A nanobody against a RidA family protein

The target was a protein of the RidA family. Its sequence, which may represent one domain: MEMIAHNPANGIYAASPDYIHALEVRQSSRLLFVSGTMGLDQQGMAAADLEGQLELIWFNLRAILTSADMTVDNIVRLTSYLSDGVFMEANQNARVRALGGRAVPTTAIIVETLRDDWLVEIEIIAAG

The binder was a nanobody (VHH) with this starting sequence: QLQLVESGGGLVQPGGSLRLSCEASGFAVSSYSMYWYRQAPGKQRELVAFINKAGITLYADSVKGRFTISRDNAKNTVYLQMNSLRPEDTAIYYCAKRDISLFGISLYWGKGTPVTVSS

Structure prediction before any mutation:
């Protein structure tokens, strides 16, 4: 499997250092499509604050990836659903930490989440 | 008609305390995300504190442990309790409400209340 970044320097607005415009995946044998994942504990309860929810999101995403014999290095696409714009910086920092500085195609957008205490939801696609 | 009116600002010595109030009319404060922002002279407006409909709060790192956002639904008022004030906290403090309009998602701002921390 090959991963090839396409991050044109001209003809499009510049990507921020924490993401890239596109990632081409060649000769993948597996695709893993992961449902939107919330900052919930094993009893389905959201953590009390933003940092706790972001930690649980990445714990839960790693558990899903591990169940498929994958790691965060297999992530090829990520979407963050934020319930408020004030969460943007903490979400970005948690993502950069979780990916070890690896940049992937990323969307972040403000939405109404299904419950008021779900502050952030993250959806990924992985390849192997 | 939506209205946000801030009060409680003033001159205070370092280490002192103030409680800011933001009285809302035209909507219920319990039904929206509510914000405190501040703008120091020559600086950009910055988030201080946030509270959402579920009561979950967020604070800027510079004020964590010193400031507390709260609301009183019966008075339709949002508060900012400011303790252990520092000269760096000198700013105009604005209450804001999240709003969705034909022009997208934005904040509806109050007029501001000035806070000066100096000896």
């Amino acid at each position: 499997m090959e991963m090839i970044a396409h991050n044109p320097a001209n003809g499009i607005y510049a990507a921020s250092p924490d993401y890239i415009h596109a990632l081409e995946v060649r000769q993948s044998s597996r695709l893993l499509f992961v449902s939107g994942t919330m900052g919930l504990d094993q009893q389905g309860m959201a953590a009390a604050d933003l940092e706790g929810q972001l930690e649980l999101i990445w714990f839960n995403l790693r558990a899903i990836l591990t169940s498929a014999d994958m790691t965060v290095d297999n992530i090829v696409r990520l979407t963050s659903y934020l319930s408020d714009g004030v969460f943007m910086e903490a979400n970005q920092n948690a993502r950069v930490r979780a990916l070890g500085g690896r940049a992937v195609p990323t969307t972040a957008i403000i939405v109404e989440t299904l419950r008021d205490d779900w502050l952030v939801e993250i959806e990924i696609i992985a390849a192997g | 008609q939506l209205q946000l009116v801030e009060s409680g600002g003033g001159l205070v010595q370092p280490g002192g305390s103030l409680r800011l109030s933001c009285e809302a009319s035209g909507f219920a404060v319990s039904s929206y995300s509510m914000y405190w922002y501040r703008q120091a002279p020559g600086k950009q407006r910055e988030l201080v504190a946030f509270i959402n409909k579920a009561g979950i709060t967020l604070y800027a790192d510079s004020v964590k442990g010193r400031f507390t956002i709260s609301r009183d639904n019966a008075k339709n008022t949002v508060y900012l309790q400011m303790n252990s004030l520092r000269p760096e906290d000198t700013a105009i403090y604005y209450c804001a409400k999240r709003d969705i309009s034909l022009f997208g998602i934005s904040l509806y701002w109050g007029k501001g209340t000035p806070v000066t921390v100096s000896s």

This document describes computed structures and predicted effects on binding; nothing was measured. Residues are numbered sequentially along each chain, not by an antibody scheme.

The site on the target combined nonpolar and acidic surfaces. Nonpolar side chains included V86 and F87 in a helix, I110 in a strand and L119 in a loop. Loops also supplied S83 and the acidic D84, E112, D116 and D117. The nanobody met this surface with its three complementarity-determining regions (CDRs) and with framework residue L47, which rested against target V86. Each trial made one change to the parent sequence, meaning the best design up to that point, and was compared with it.

Trial 1. With F50→H in CDR2, the nanobody was predicted to bind more weakly. F50 had packed against target D84, V86 and F87, whereas the variant could not be placed reliably. Histidine retains a flat ring but is smaller and more polar, which probably made it a poorer partner for the two nonpolar helix residues. F50 was kept.

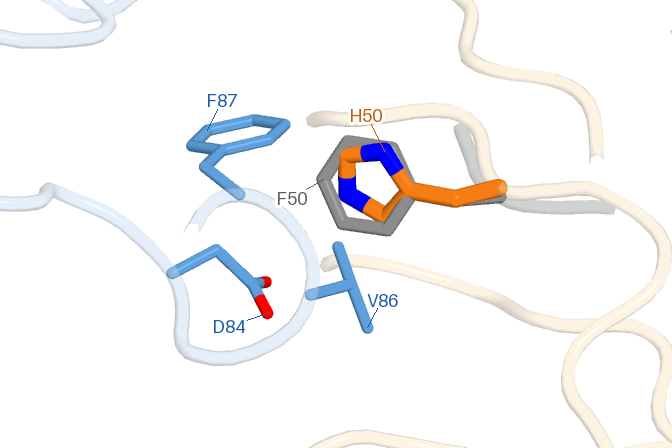
F50→H near target D84, V86 and F87, with the old side chain in gray, the new one in orange and target residues in blue. In every panel, a dashed line is a polar contact in that particular model; the text goes by what most predictions agree on, which may be fewer bonds.

Trial 2. Y35→V in CDR1 gave a variant predicted to bind much more weakly. Y35 had formed a hydrogen bond to target D84 and lain against both D84 and V86. No dependable model of the new complex emerged, but valine has neither the hydroxyl nor the reach of tyrosine, so both roles were probably lost.

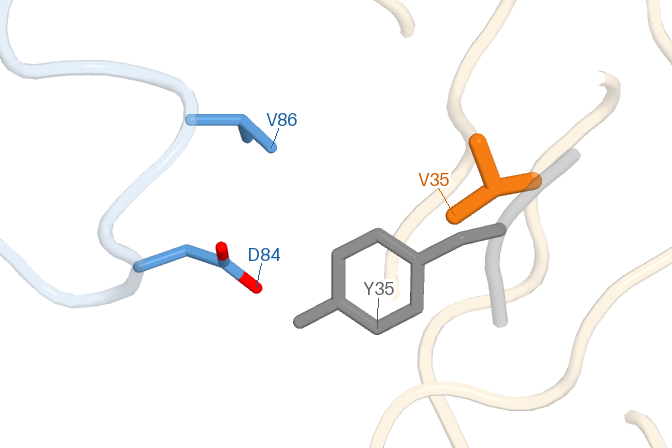
Y35→V, shown with target D84 and V86.

Trial 3. The S33→T variant, also in CDR1, was predicted to bind much more weakly. The serine had made a hydrogen bond to target D84, and the contacts of the threonine were uncertain. Because threonine keeps a hydroxyl, the likely difficulty was its extra methyl group, a branch close to the backbone that may have crowded its neighbours or turned the hydroxyl away.

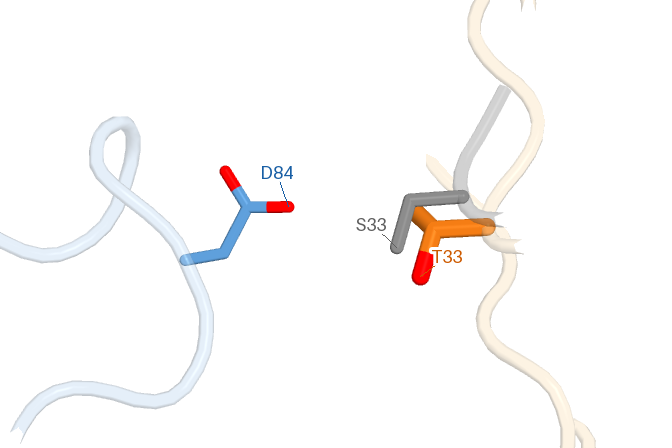
S33→T beside target D84.

Trial 4. After I56→V in CDR2, the nanobody was predicted to bind more weakly. I56 had rested on target D117 and L119, and the variant had no well-defined position on the target. Valine is one carbon shorter and may have filled the space beside L119 less completely.

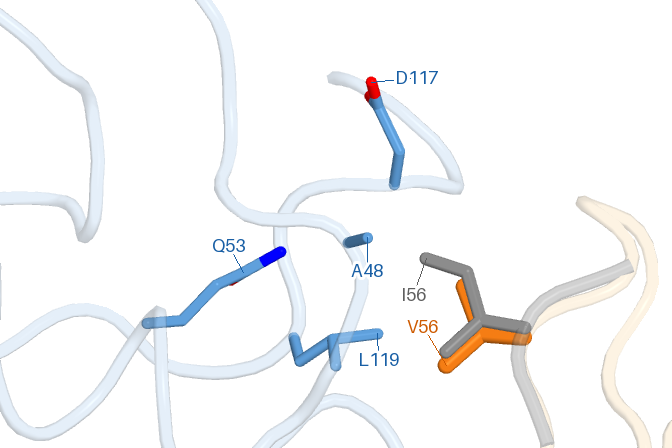
I56→V among target A48, Q53, D117 and L119.

Trial 5. The Y35→D variant was predicted to bind much more weakly. Its contacts could not be assigned, but the change removed the ring that had met target D84 and V86. It also replaced a hydrogen-bond donor with a negative charge, which D84 would be expected to repel. The starting design remained the parent sequence.

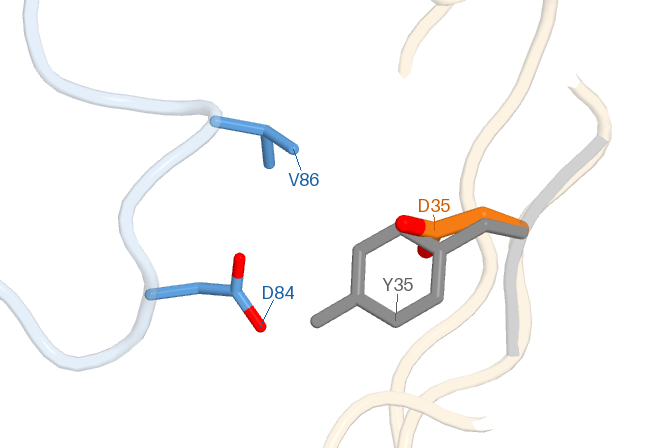
Y35→D, with the variant laid onto the earlier design's pose beside target D84 and V86.

Trial 6. With R98→K in CDR3, the nanobody was predicted to bind more tightly. R98 had formed a hydrogen bond to the backbone of target S83. K98 kept that bond and added a salt bridge to target D84. Both side chains are positive, so the gain probably came from geometry, with the compact amino group of lysine fitting between the two partners better than the broad guanidinium of arginine. This variant became the parent sequence.

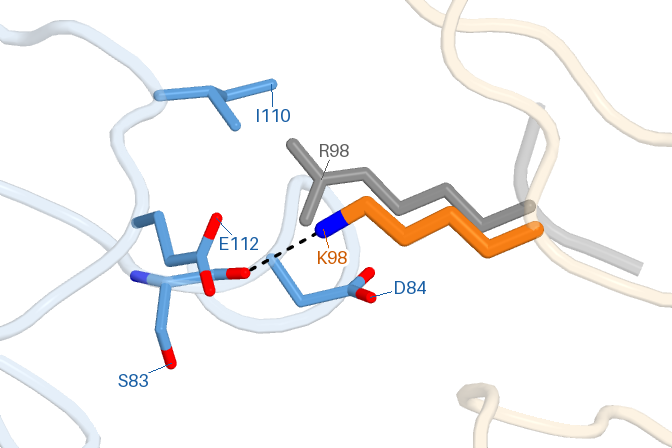
R98→K with target S83, D84, I110 and E112.

Trial 7. I56→V, now made alongside K98, gave a variant again predicted to bind more weakly. V56 touched target D117 and L119 as isoleucine had, and elsewhere binder K64 gained a salt bridge to target E51. These contacts did not explain the loss, although a shorter side chain can touch the same neighbours less snugly. I56 was kept.

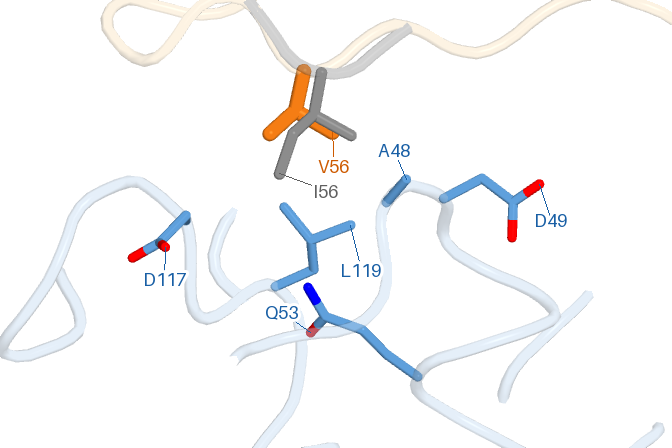
I56→V among target A48, D49, Q53, D117 and L119.

Trial 8. The I56→T variant was predicted to bind much more weakly. The model gave no trustworthy contacts to compare with those of I56 on target D117 and L119. Threonine resembles valine in shape but has a hydroxyl in place of one methyl, suggesting that polarity beside L119 added to the cost of shortening.

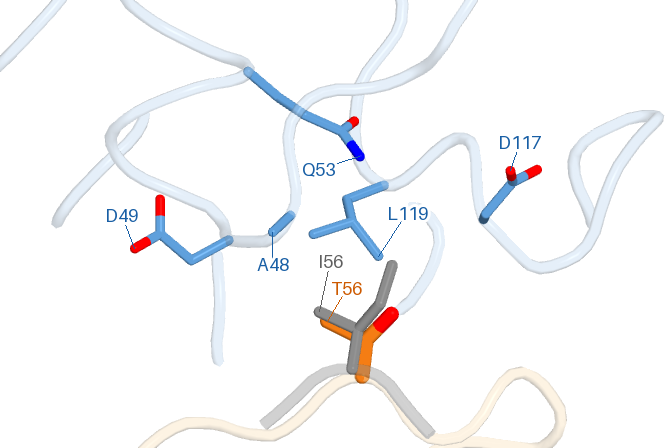
I56→T, with nearby target residues including D117 and L119.

Trial 9. With I56→L, the nanobody was predicted to bind much more weakly. Whether leucine still reached target D117 and L119 was unresolved. It matches isoleucine in size and is similarly nonpolar, but branches one carbon farther from the backbone, so shape appeared to matter here as well.

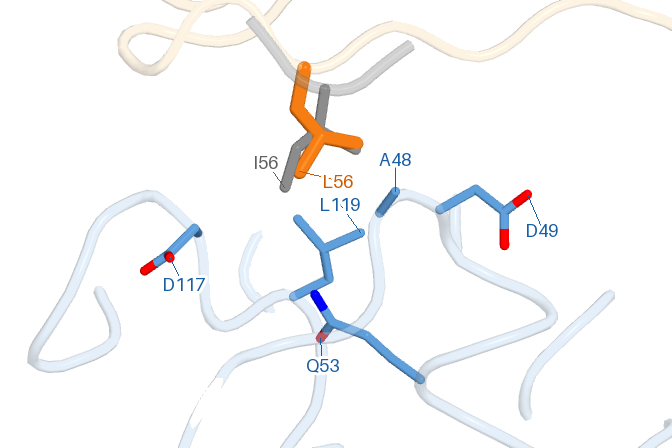
I56→L near target A48, D49, Q53, D117 and L119.

Trial 10. I56→F produced a variant predicted to bind much more weakly. It could not be positioned with confidence, and its rigid ring may have been too bulky for the space that isoleucine occupied against target D117 and L119. The parent sequence retained I56.

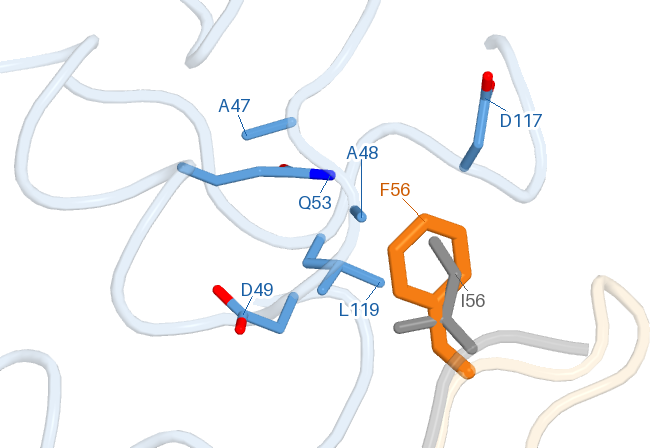
I56→F with target A47, A48, D49, Q53, D117 and L119.

Trial 11. After I105→M in CDR3, the nanobody was predicted to bind about as tightly as before. Methionine lay against target I110 just as isoleucine had. This nonpolar contact seemed to accept either a branched or a flexible, unbranched side chain. With no clear gain, I105 stayed.

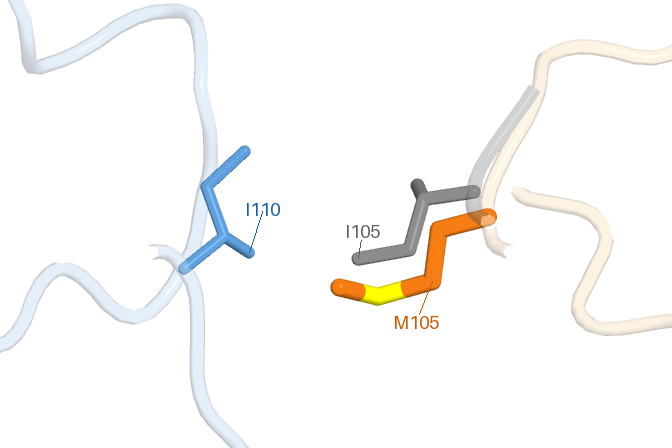
I105→M beside target I110.

Trial 12. The N52→F variant, in CDR2, was predicted to bind much more weakly. N52 had made a hydrogen bond to the backbone of target D116, which a phenylalanine side chain cannot do. The new arrangement was uncertain, but losing that bond and pushing a large ring toward the target loop were both plausible causes.

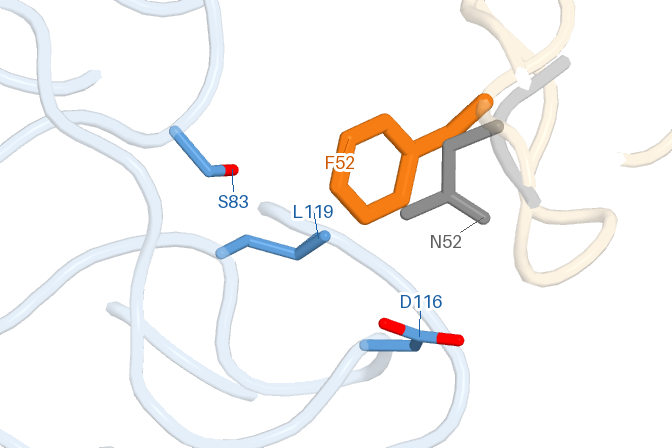
N52→F near target S83, D116 and L119.

Trial 13. L58→M in CDR2 left predicted binding essentially unchanged. In the parent sequence, L58 touched target L50, V86 and F87, while M58 touched only V86 and F87. Keeping a nonpolar side chain over that pair was apparently sufficient. The change was not carried forward.

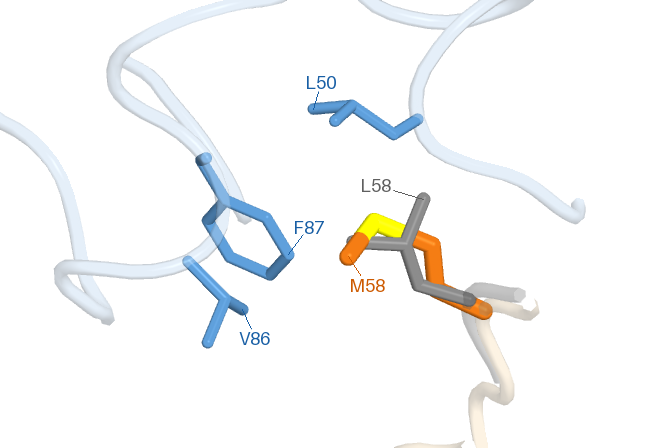
L58→M with target L50, V86 and F87.

Trial 14. With A54→L in CDR2, the nanobody was predicted to bind much more weakly. The small alanine had sat against target D116 and D117, and no reliable placement was found for the variant. The loops probably approached too closely to admit leucine, whose nonpolar bulk would also be a poor match for two carboxylates.

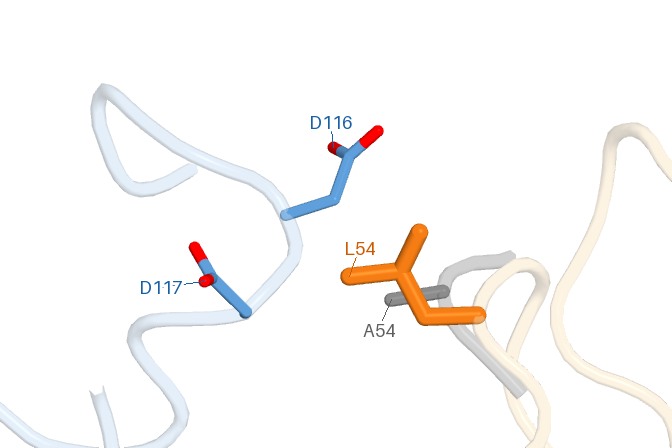
A54→L beside target D116 and D117.

Trial 15. F50→G gave a variant predicted to bind much more weakly. Its interface could not be defined, but glycine has no side chain to cover target D84, V86 and F87, and it may also have loosened the binder's backbone. Together with the histidine result, this pointed to a need for a large nonpolar surface at position 50.

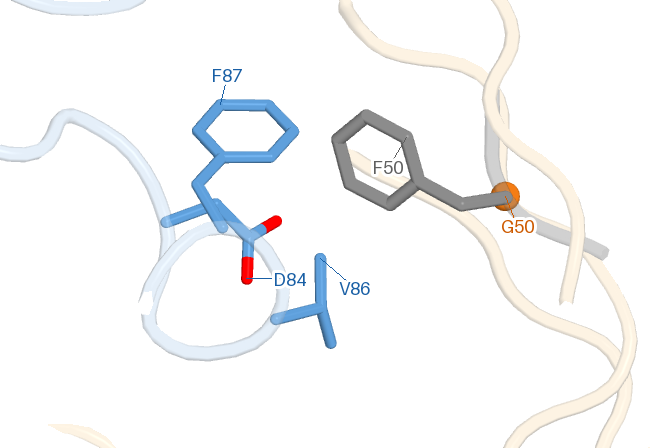
F50→G, shown with target D84, V86 and F87.

Trial 16. The K53→R variant, in CDR2, was predicted to bind more tightly. Like lysine, arginine formed salt bridges with target E112 and D116 and packed against D116, so no new partner accounted for the gain. Its wider charged group may have spanned the two carboxylates more comfortably. R53 joined K98 in the parent sequence.

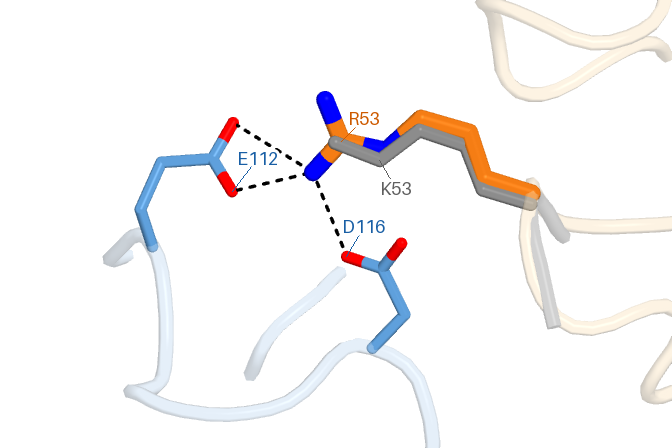
K53→R with target E112 and D116.

Trial 17. With S33→H in CDR1, the nanobody was predicted to bind more tightly. Although S33 had made a hydrogen bond to target D84 in the starting model, it only grazed that residue in the current parent sequence. H33 both formed a hydrogen bond to D84 and packed against it. Histidine reaches farther than threonine and does not branch next to the backbone, which may explain their opposite outcomes, though they were tried in different parent sequences. The change was kept.

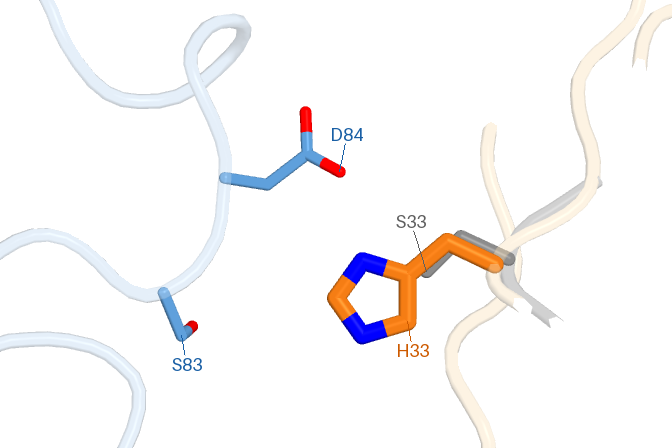
S33→H near target S83 and D84.

The best design overall carried S33→H/K53→R/R98→K. Its interface was modelled with confidence, and it was predicted to bind much more tightly than the starting nanobody. Its sequence was: QLQLVESGGGLVQPGGSLRLSCEASGFAVSSYHMYWYRQAPGKQRELVAFINRAGITLYADSVKGRFTISRDNAKNTVYLQMNSLRPEDTAIYYCAKKDISLFGISLYWGKGTPVTVSS

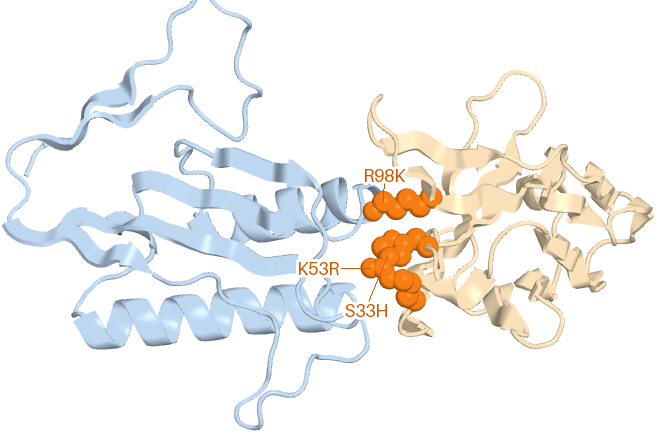
The whole final complex, with the target in pale blue, the binder in pale orange and the side chains that differ from the start as orange spheres.

The predictions favored a binder that surrounded target D84 with hydrogen-bonding and positive groups: histidine at 33, tyrosine at 35 and lysine at 98, the last also engaging the backbone of target S83. At target E112 and D116 they favored arginine at binder position 53, supported by N52 bonding to the D116 backbone and a small A54 lying close to the loop. Lysine was preferred at one acidic patch and arginine at the other, so charge alone did not settle the choice.

On the nonpolar surfaces, the predictions favored binder F50 and L58 over target V86 and F87, with Y35 and L47 also covering V86, and isoleucine at 56 against target D117 and L119. Methionine was tolerated at binder position 58 and at 105, opposite target I110, but brought no predicted benefit. The changes they argued against were shrinking or removing the rings at 35 and 50, placing an acid beside target D84, using threonine at 33, adding nonpolar bulk at 52 or 54, and altering the size, branching or polarity of I56.